# Shaping a minibinder for a viral DNA methyltransferase

An arginine just past a run of glycines marks this site on a DNA methyltransferase from an unclassified Weaselvirus. All structures and outcomes here are computed predictions, not measurements.

Target sequence: MRVLDLYCGIGGASEGYHQAGLEVVGVELNPKCEKYYPYKFLNKDVLELDSAFLSEFDLIHASAPCQAFSLLKHRTGKQYDNLIPATRELILASGVDYIMENVEQAQSEFEDSIILCGTMFGLGANCRDGQYRQLWRHRAFETSFDVQAPTECKHVGNPVGCYGDGGGGQQTRGWKAYADEGIEAMDLPYYAPRKYVNQAIPPAYSKYLAEQWLQSK

Starting 93-residue binder: NPGGKINEEYRIALIRNIRKAIRALQAKDYDQATDYMELIMVDLSDHKHEYGTESRDYRRVSKLFDKVLKLIIENAPDEDIIAVLRQMLAIVQ

Predicted structure:
Amino acid sequence: MRVLDLYCGIGGASEGYHQAGLEVVGVELNPKCEKYYPYKFLNKDVLELDSAFLSEFDLIHASAPCQAFSLLKHRTGKQYDNLIPATRELILASGVDYIMENVEQAQSEFEDSIILCGTMFGLGANCRDGQYRQLWRHRAFETSFDVQAPTECKHVGNPVGCYGDGGGGQQTRGWKAYADEGIEAMDLPYYAPRKYVNQAIPPAYSKYLAEQWLQSK
Amino acid sequence: NPGGKINEEYRIALIRNIRKAIRALQAKDYDQATDYMELIMVDLSDHKHEYGTESRDYRRVSKLFDKVLKLIIENAPDEDIIAVLRQMLAIVQ
């Protein structure tokens, strides 16, 4: 069975689908991601795809970026499309089974979504100060099939912070992950630069969702 | 499990990040504004369930931050975005 990973980045989600035994093709506008993405990579704008192309796949994954931050960073007074509704329309027009992901703050744009947390999958890192810290990394998922979170969140102590670019170590808000700590916390089996790792979802999330989807068939 | 202490640390950080986002927008420093907006988002996302982010104040602030994101996507004036950030600050101070 084949998965199309829209907005694949460096392949956090794609890796989970691969670990579930699926063939994966990624679509990503940023060509710099191709160097780190381990599967078939299409350097394209997702919104230029059509439903006929999507229909070649058995499952569509979409991690549409929080477009607000890109627009804010490049604020020029130009109008821009919100990628979440536009991507949703493209996927729904295809009629293919789907998994749509975003940060928990975007949950109001999803129907019947669930939240996954790194503690549900035992994720974390041994940080340079000698302390183990959990990865919490909450993400919302809307799926075309029935799925439940595998457990409740089990937050203990302070988490490892996988965010931003540059720096690391003890901050006012807790520990900011170094590059190696971020890769360990995400349980990513290959190298990518910290700023791209920090934007990815852990492979364990997509692996779990793929296993649930396969059971639903 | 460990409660209020971690929430208080994130409350203090949230206040600081909102103030820094406002100052960055006033200075038209959109790189810094984006950085602080990302930190606000992480705080609201990761800490919702167990450390005080389920409070009425955090729910209200989370809803206001959704409005901030919508205003940015709609290319609203910086002043409108700042006004909503000030409403968030008034809740958590």

Each mutant is made from the running best, initially the starting binder.

## 1. E38I+H49K

On binder helix 2, Glu38 rests against target Phe69, and His49 against target Cys153. Would E38I+H49K strengthen the binder's grip?

Result: No, the predicted grip weakens. Ile38 still meets Phe69, while Lys49 pairs with target Glu104 and hydrogen-bonds to target His138. The binder shifts and loses other bonds to His138, which may outweigh these gains.

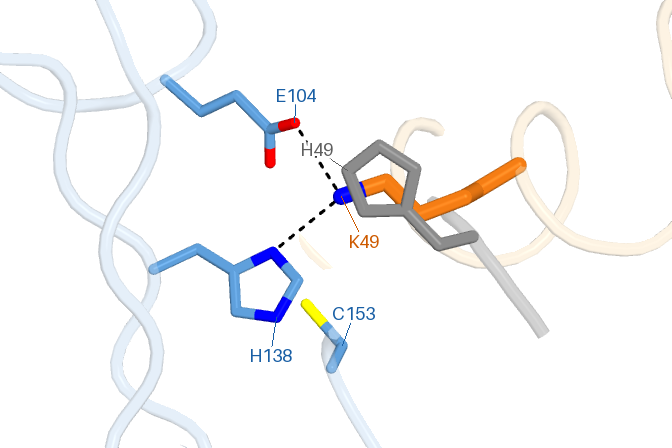
H49K, with the old side chain gray, the new one orange, and target Glu104, His138 and Cys153 blue. In every panel, a dashed line is a polar contact in that particular model; the text counts only contacts that most of the models share.

## 2. D43Y+N75Y

Binder Asp43, on helix 2, forms a salt bridge with target Arg173, and loop residue Asn75 hydrogen-bonds to target Gly77's backbone. Would D43Y+N75Y bind any differently?

Result: Yes, it is predicted to bind more weakly. No reliable pose emerges, but tyrosine cannot replace the aspartate's charge, a possible cause.

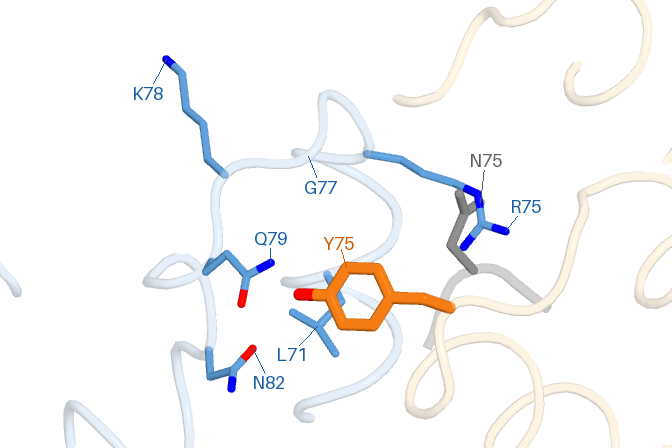
N75Y beside target Arg75, Gly77, Lys78 and Gln79.

## 3. N75V

This mutation alone removes the binder amide that bonds to target Gly77. Is the N75V version a better binder than the running best?

Result: No, they are computed to be on par. Val75 only grazes target Arg75, so the Gly77 bond seems dispensable.

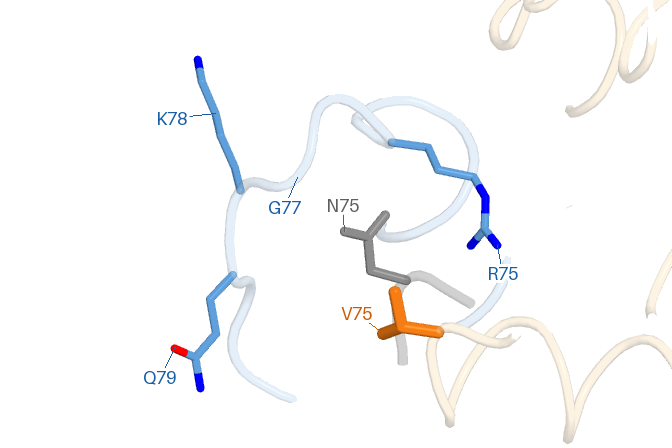
N75V beside target Arg75 and Gly77.

## 4. S45I+I72N

Binder Ser45, on helix 2, hydrogen-bonds to target His138, while Ile72, on helix 3, lies against target Ala68 and Leu72. Which binds more strongly, S45I+I72N or the running best?

Result: The running best, by a wide predicted margin. The mutant cannot be placed with confidence. Losing a small hydrogen-bonding side chain could hurt, as could putting an amide against a nonpolar patch.

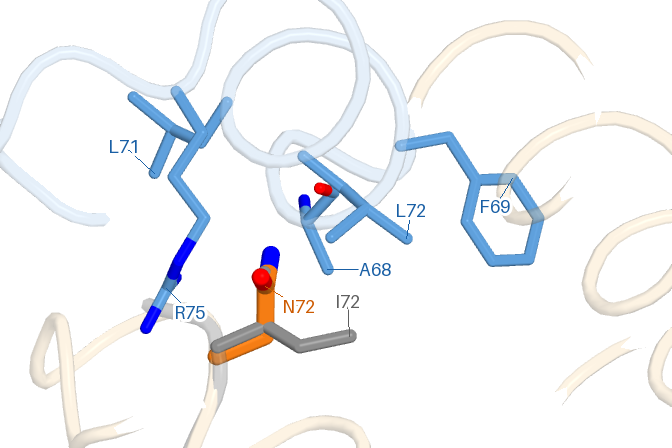
I72N, laid onto the earlier pose, with target Ala68, Phe69 and Leu72.

## 5. Y10K

Binder Tyr10, on helix 1, leans on target Arg173 and bonds to its backbone. Is complex formation favoured or disfavoured by Y10K?

Result: Disfavoured, in the prediction. Lys10 only brushes target Trp136, and the binder shifts, losing bonds to target His138. A positive charge is probably a poor substitute for a ring beside arginine.

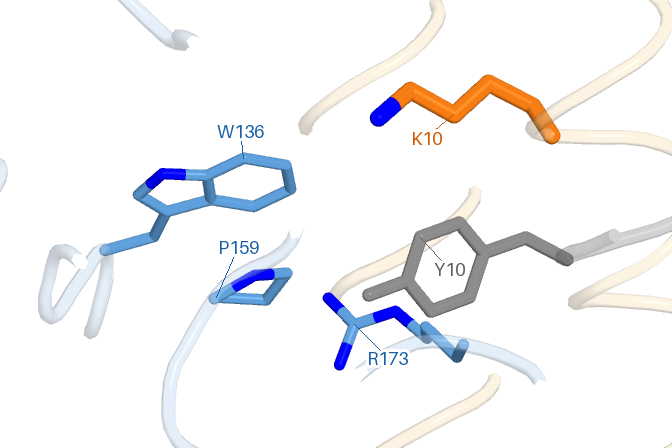
Y10K with target Trp136, Pro159 and Arg173.

## 6. E38K+R59Q

Binder Glu38 touches target Phe69, whereas Arg59, on helix 3, has no lasting target contact. Does the binder bind better with E38K+R59Q?

Result: Yes, predicted binding improves, and this becomes the running best. Lys38 stays against Phe69, Gln59 remains unengaged, and binder Thr34 and Phe65 gain packing against target Lys73 and Gln105, respectively. Lysine may suit the nearby target Asp165, though neither mutation is tested alone.

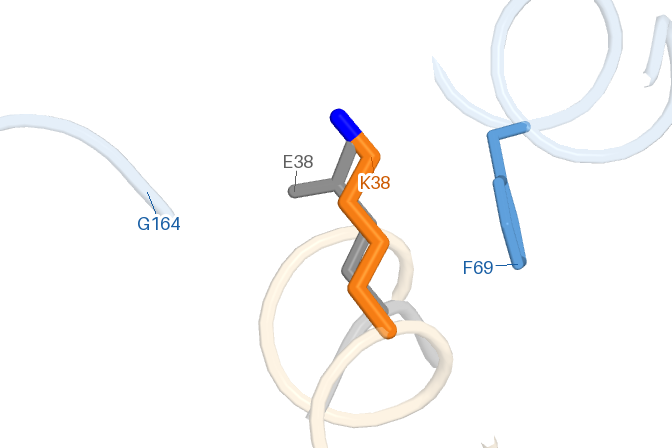
E38K with target Phe69 and Gly164.

## 7. L44K+H47N

On binder helix 2, Leu44 skims target Gln105, while His47 contacts target Trp136 and Pro159 and hydrogen-bonds to Arg173. Would L44K+H47N tighten the grip?

Result: No, the modelled grip is far weaker. Lys44 settles against Gln105, Asn47 hardly reaches Trp136, and binder Glu50 loses its bond to target His155. Lost contacts may contribute, or a charge at position 44 may disturb the binder's own packing.

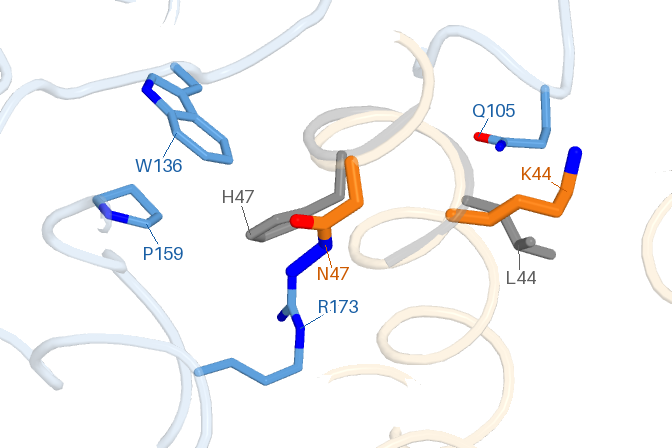
L44K+H47N with target Gln105, Trp136, Pro159 and Arg173.

## 8. D46N

Binder Asp46, on helix 2, touches target Trp136 and bonds to target His138's backbone. Would D46N change how the binder binds?

Result: Yes, it is expected to bind more weakly. Asn46 keeps the Trp136 contact but not the bond, and binder His47 leaves target Pro159. The lost hydrogen bond may matter in this version of the interface.

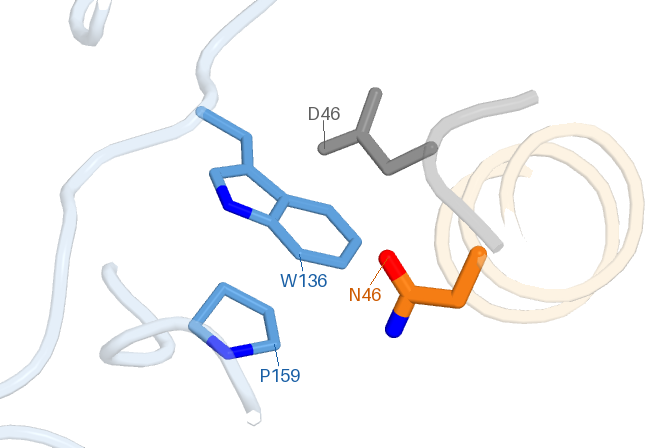
D46N with target Trp136 and Pro159, the old binder laid onto the new pose.

## 9. E50L+A76M

Binder Glu50, on helix 2, touches target Trp136 and hydrogen-bonds to His155. In a binder loop, Ala76 bonds through its backbone to target Arg75. Is E50L+A76M the better binder?

Result: No, it is predicted to be far poorer. Met76 retains the backbone bond, but Leu50 trades His155 for target Pro159. The binder moves and its Asp43 loses the salt bridge to target Arg173, so Glu50 may have helped position the helix.

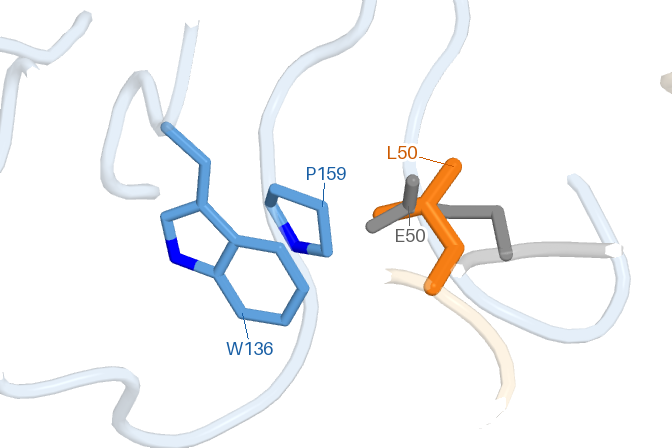
E50L with target Trp136 and Pro159, the old binder laid onto the new pose.

## 10. A76R

Binder Ala76, with its backbone bond to target Arg75, now changes alone. Which binds more strongly, A76R or the running best?

Result: Neither; the predictions look equivalent. Arg76 makes the same bond, presumably because a backbone contact asks little of the side chain.

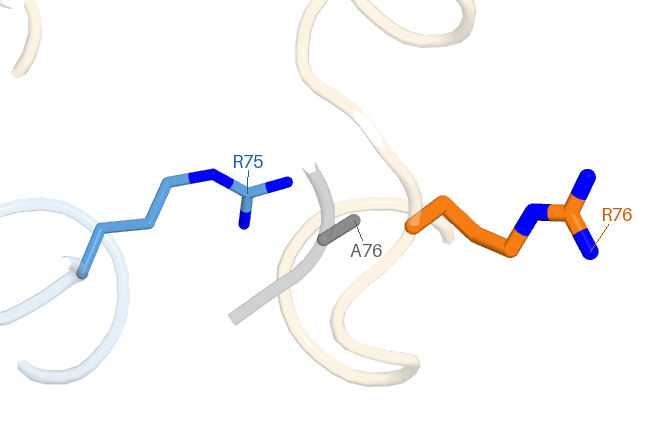
A76R with target Arg75.

## 11. L69N+D78E

Binder Leu69, on helix 3, sits against target Ala68, Phe69 and Gln105. Binder Asp78, on helix 4, pairs with target Arg75. Does L69N+D78E favour or disfavour the complex?

Result: The complex is predicted to be disfavoured. Glu78 preserves the salt bridge, but Asn69 reaches only Ala68, making lost hydrophobic packing the likelier cause.

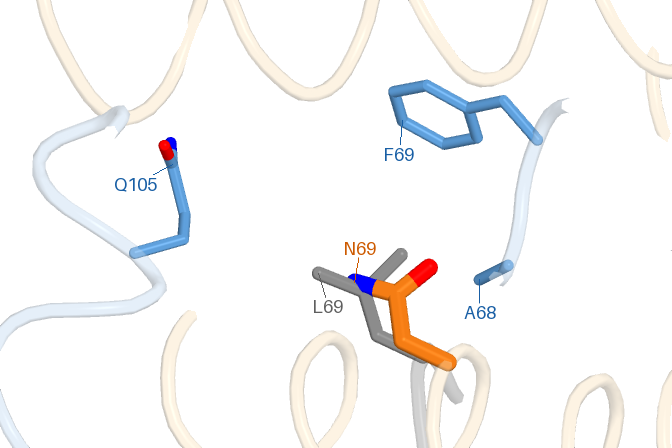
L69N with target Ala68, Phe69 and Gln105.

## 12. H47Y

Binder His47 engages target Trp136, Pro159 and Arg173. Does the binder do better with H47Y?

Result: Yes, computed binding is better, and H47Y is carried forward. Yet Tyr47 has no steady target partner. Binder Tyr10 and Ala13 gain packing on Arg173 and binder Glu9 bonds to target Asn158, while some bonds to target His138 disappear. The benefit seems indirect, and the contacts do not fully explain it.

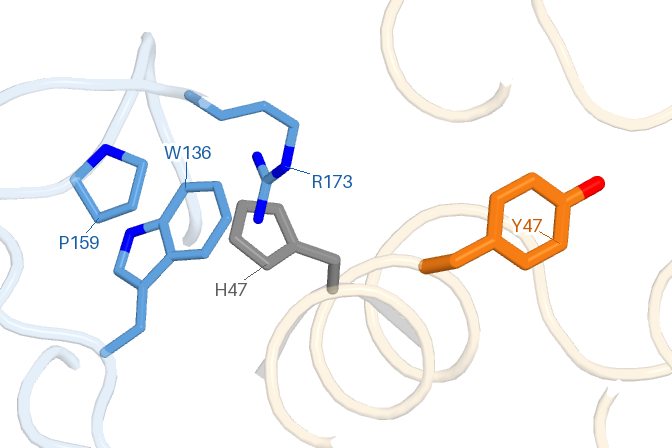
H47Y with target Trp136, Pro159 and Arg173.

## 13. Q32F

Binder Gln32, on helix 2, touches target Gly167 and bonds to its backbone. Would Q32F strengthen the grip?

Result: No, predicted binding stays roughly where it was. Phe32 touches Gly167 without the bond. Target Arg173 pairs with binder Glu9 and Glu50 instead of Asp43, and binder Lys38 loses a salt bridge to target Asp165. These changes may cancel.

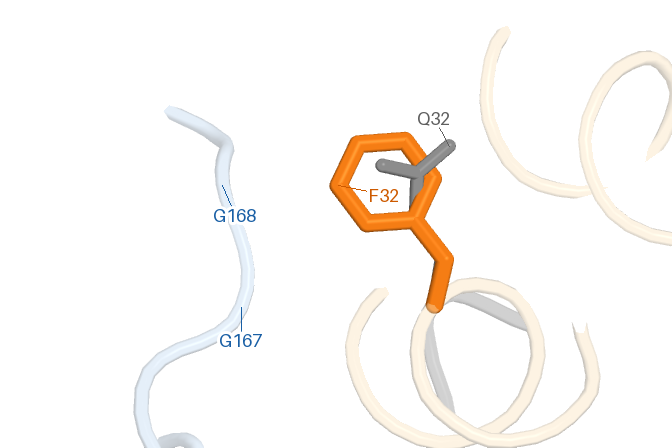
Q32F with target Gly167 and Gly168.

## 14. L39F+F65Y

Binder Leu39, on helix 2, meets target Tyr163, while Phe65, on helix 3, now scarcely reaches target Gln105. Would L39F+F65Y bind any differently?

Result: Yes, more strongly in the model, and it becomes the running best. Phe39 spans target Tyr163, Gly169, Gln170 and Gln171, and Tyr65 rests against Gln105. The larger side chains probably fit the surface more fully, though either could supply the gain.

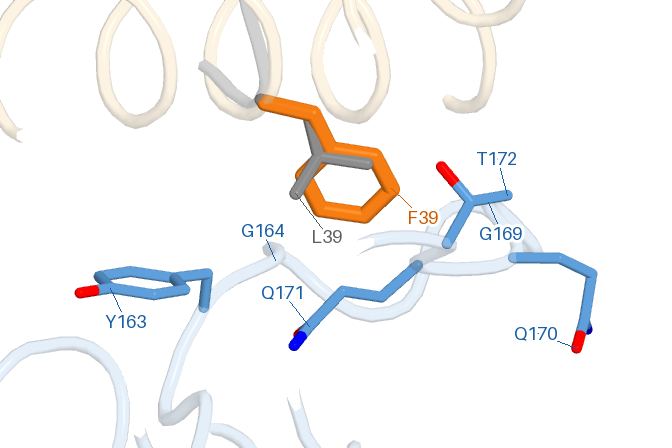
L39F with target Tyr163, Gly169, Gln170 and Gln171.

## 15. F39L+D46N

Binder Phe39 lies along the target's glycine-rich loop. Binder Asp46 now touches target Trp136, bonds to His138 and forms a salt bridge with Arg173. Is F39L+D46N better than the running best?

Result: No, they are predicted to be on par, so the running best stays. Leu39 keeps only target Tyr163, and Asn46 loses Arg173, which pairs with binder Glu9 and Glu50. Those bridges may compensate, and unlike in mutant 8, Asn46 bonds to His138.

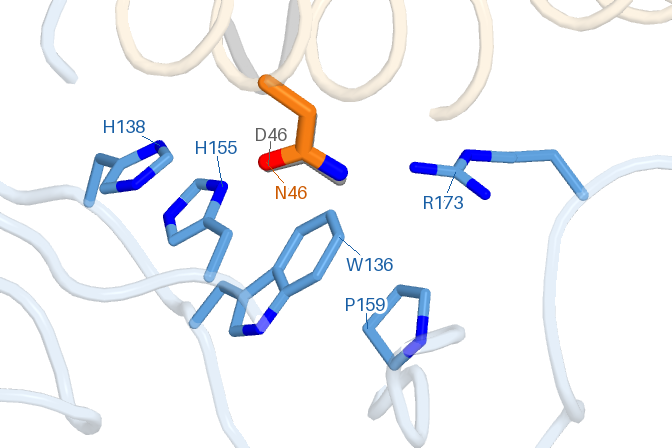
D46N with target Trp136, His138 and Arg173.

## What does this target want from a binder?

The best design carries E38K+L39F+H47Y+R59Q+F65Y. It has a confidently modelled interface and is predicted to bind far better than the start.

Final sequence: NPGGKINEEYRIALIRNIRKAIRALQAKDYDQATDYMKFIMVDLSDYKHEYGTESRDYQRVSKLYDKVLKLIIENAPDEDIIAVLRQMLAIVQ

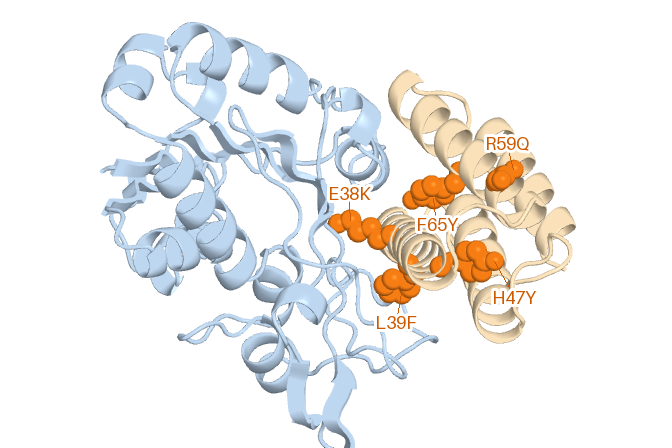
The final complex, with the target pale blue, the binder pale orange and the mutated side chains as orange spheres.

The predictions favour nonpolar side chains at binder positions 37, 41, 69, 72 and 73, covering the target helix around Ala68, Phe69 and Leu72. Around target Arg173, they favour binder Tyr10 and the acidic Asp43 and Asp46. Binder Ser45 supplies a small polar partner for target His138, and binder Asp35 bonds to the glycine-rich loop's backbone. Binder Lys38, Lys48 and Asp78 complement the charges of target Asp165, Glu104 and Arg75, respectively.

Tyrosine is favoured at binder position 47 despite lacking a steady contact. Phe39 with Tyr65, and Lys38 with Gln59, are supported only as pairs. Positions 32, 75 and 76 tolerate the single mutations tried.

The predictions argue against lysine at binder position 10 and against breaking position 46's bond to target His138. On the weaker evidence of double mutants, they also discourage asparagine at 47, 69 or 72, lysine at 44 or 49, and hydrophobic replacements for binder Asp43, Ser45 or Glu50.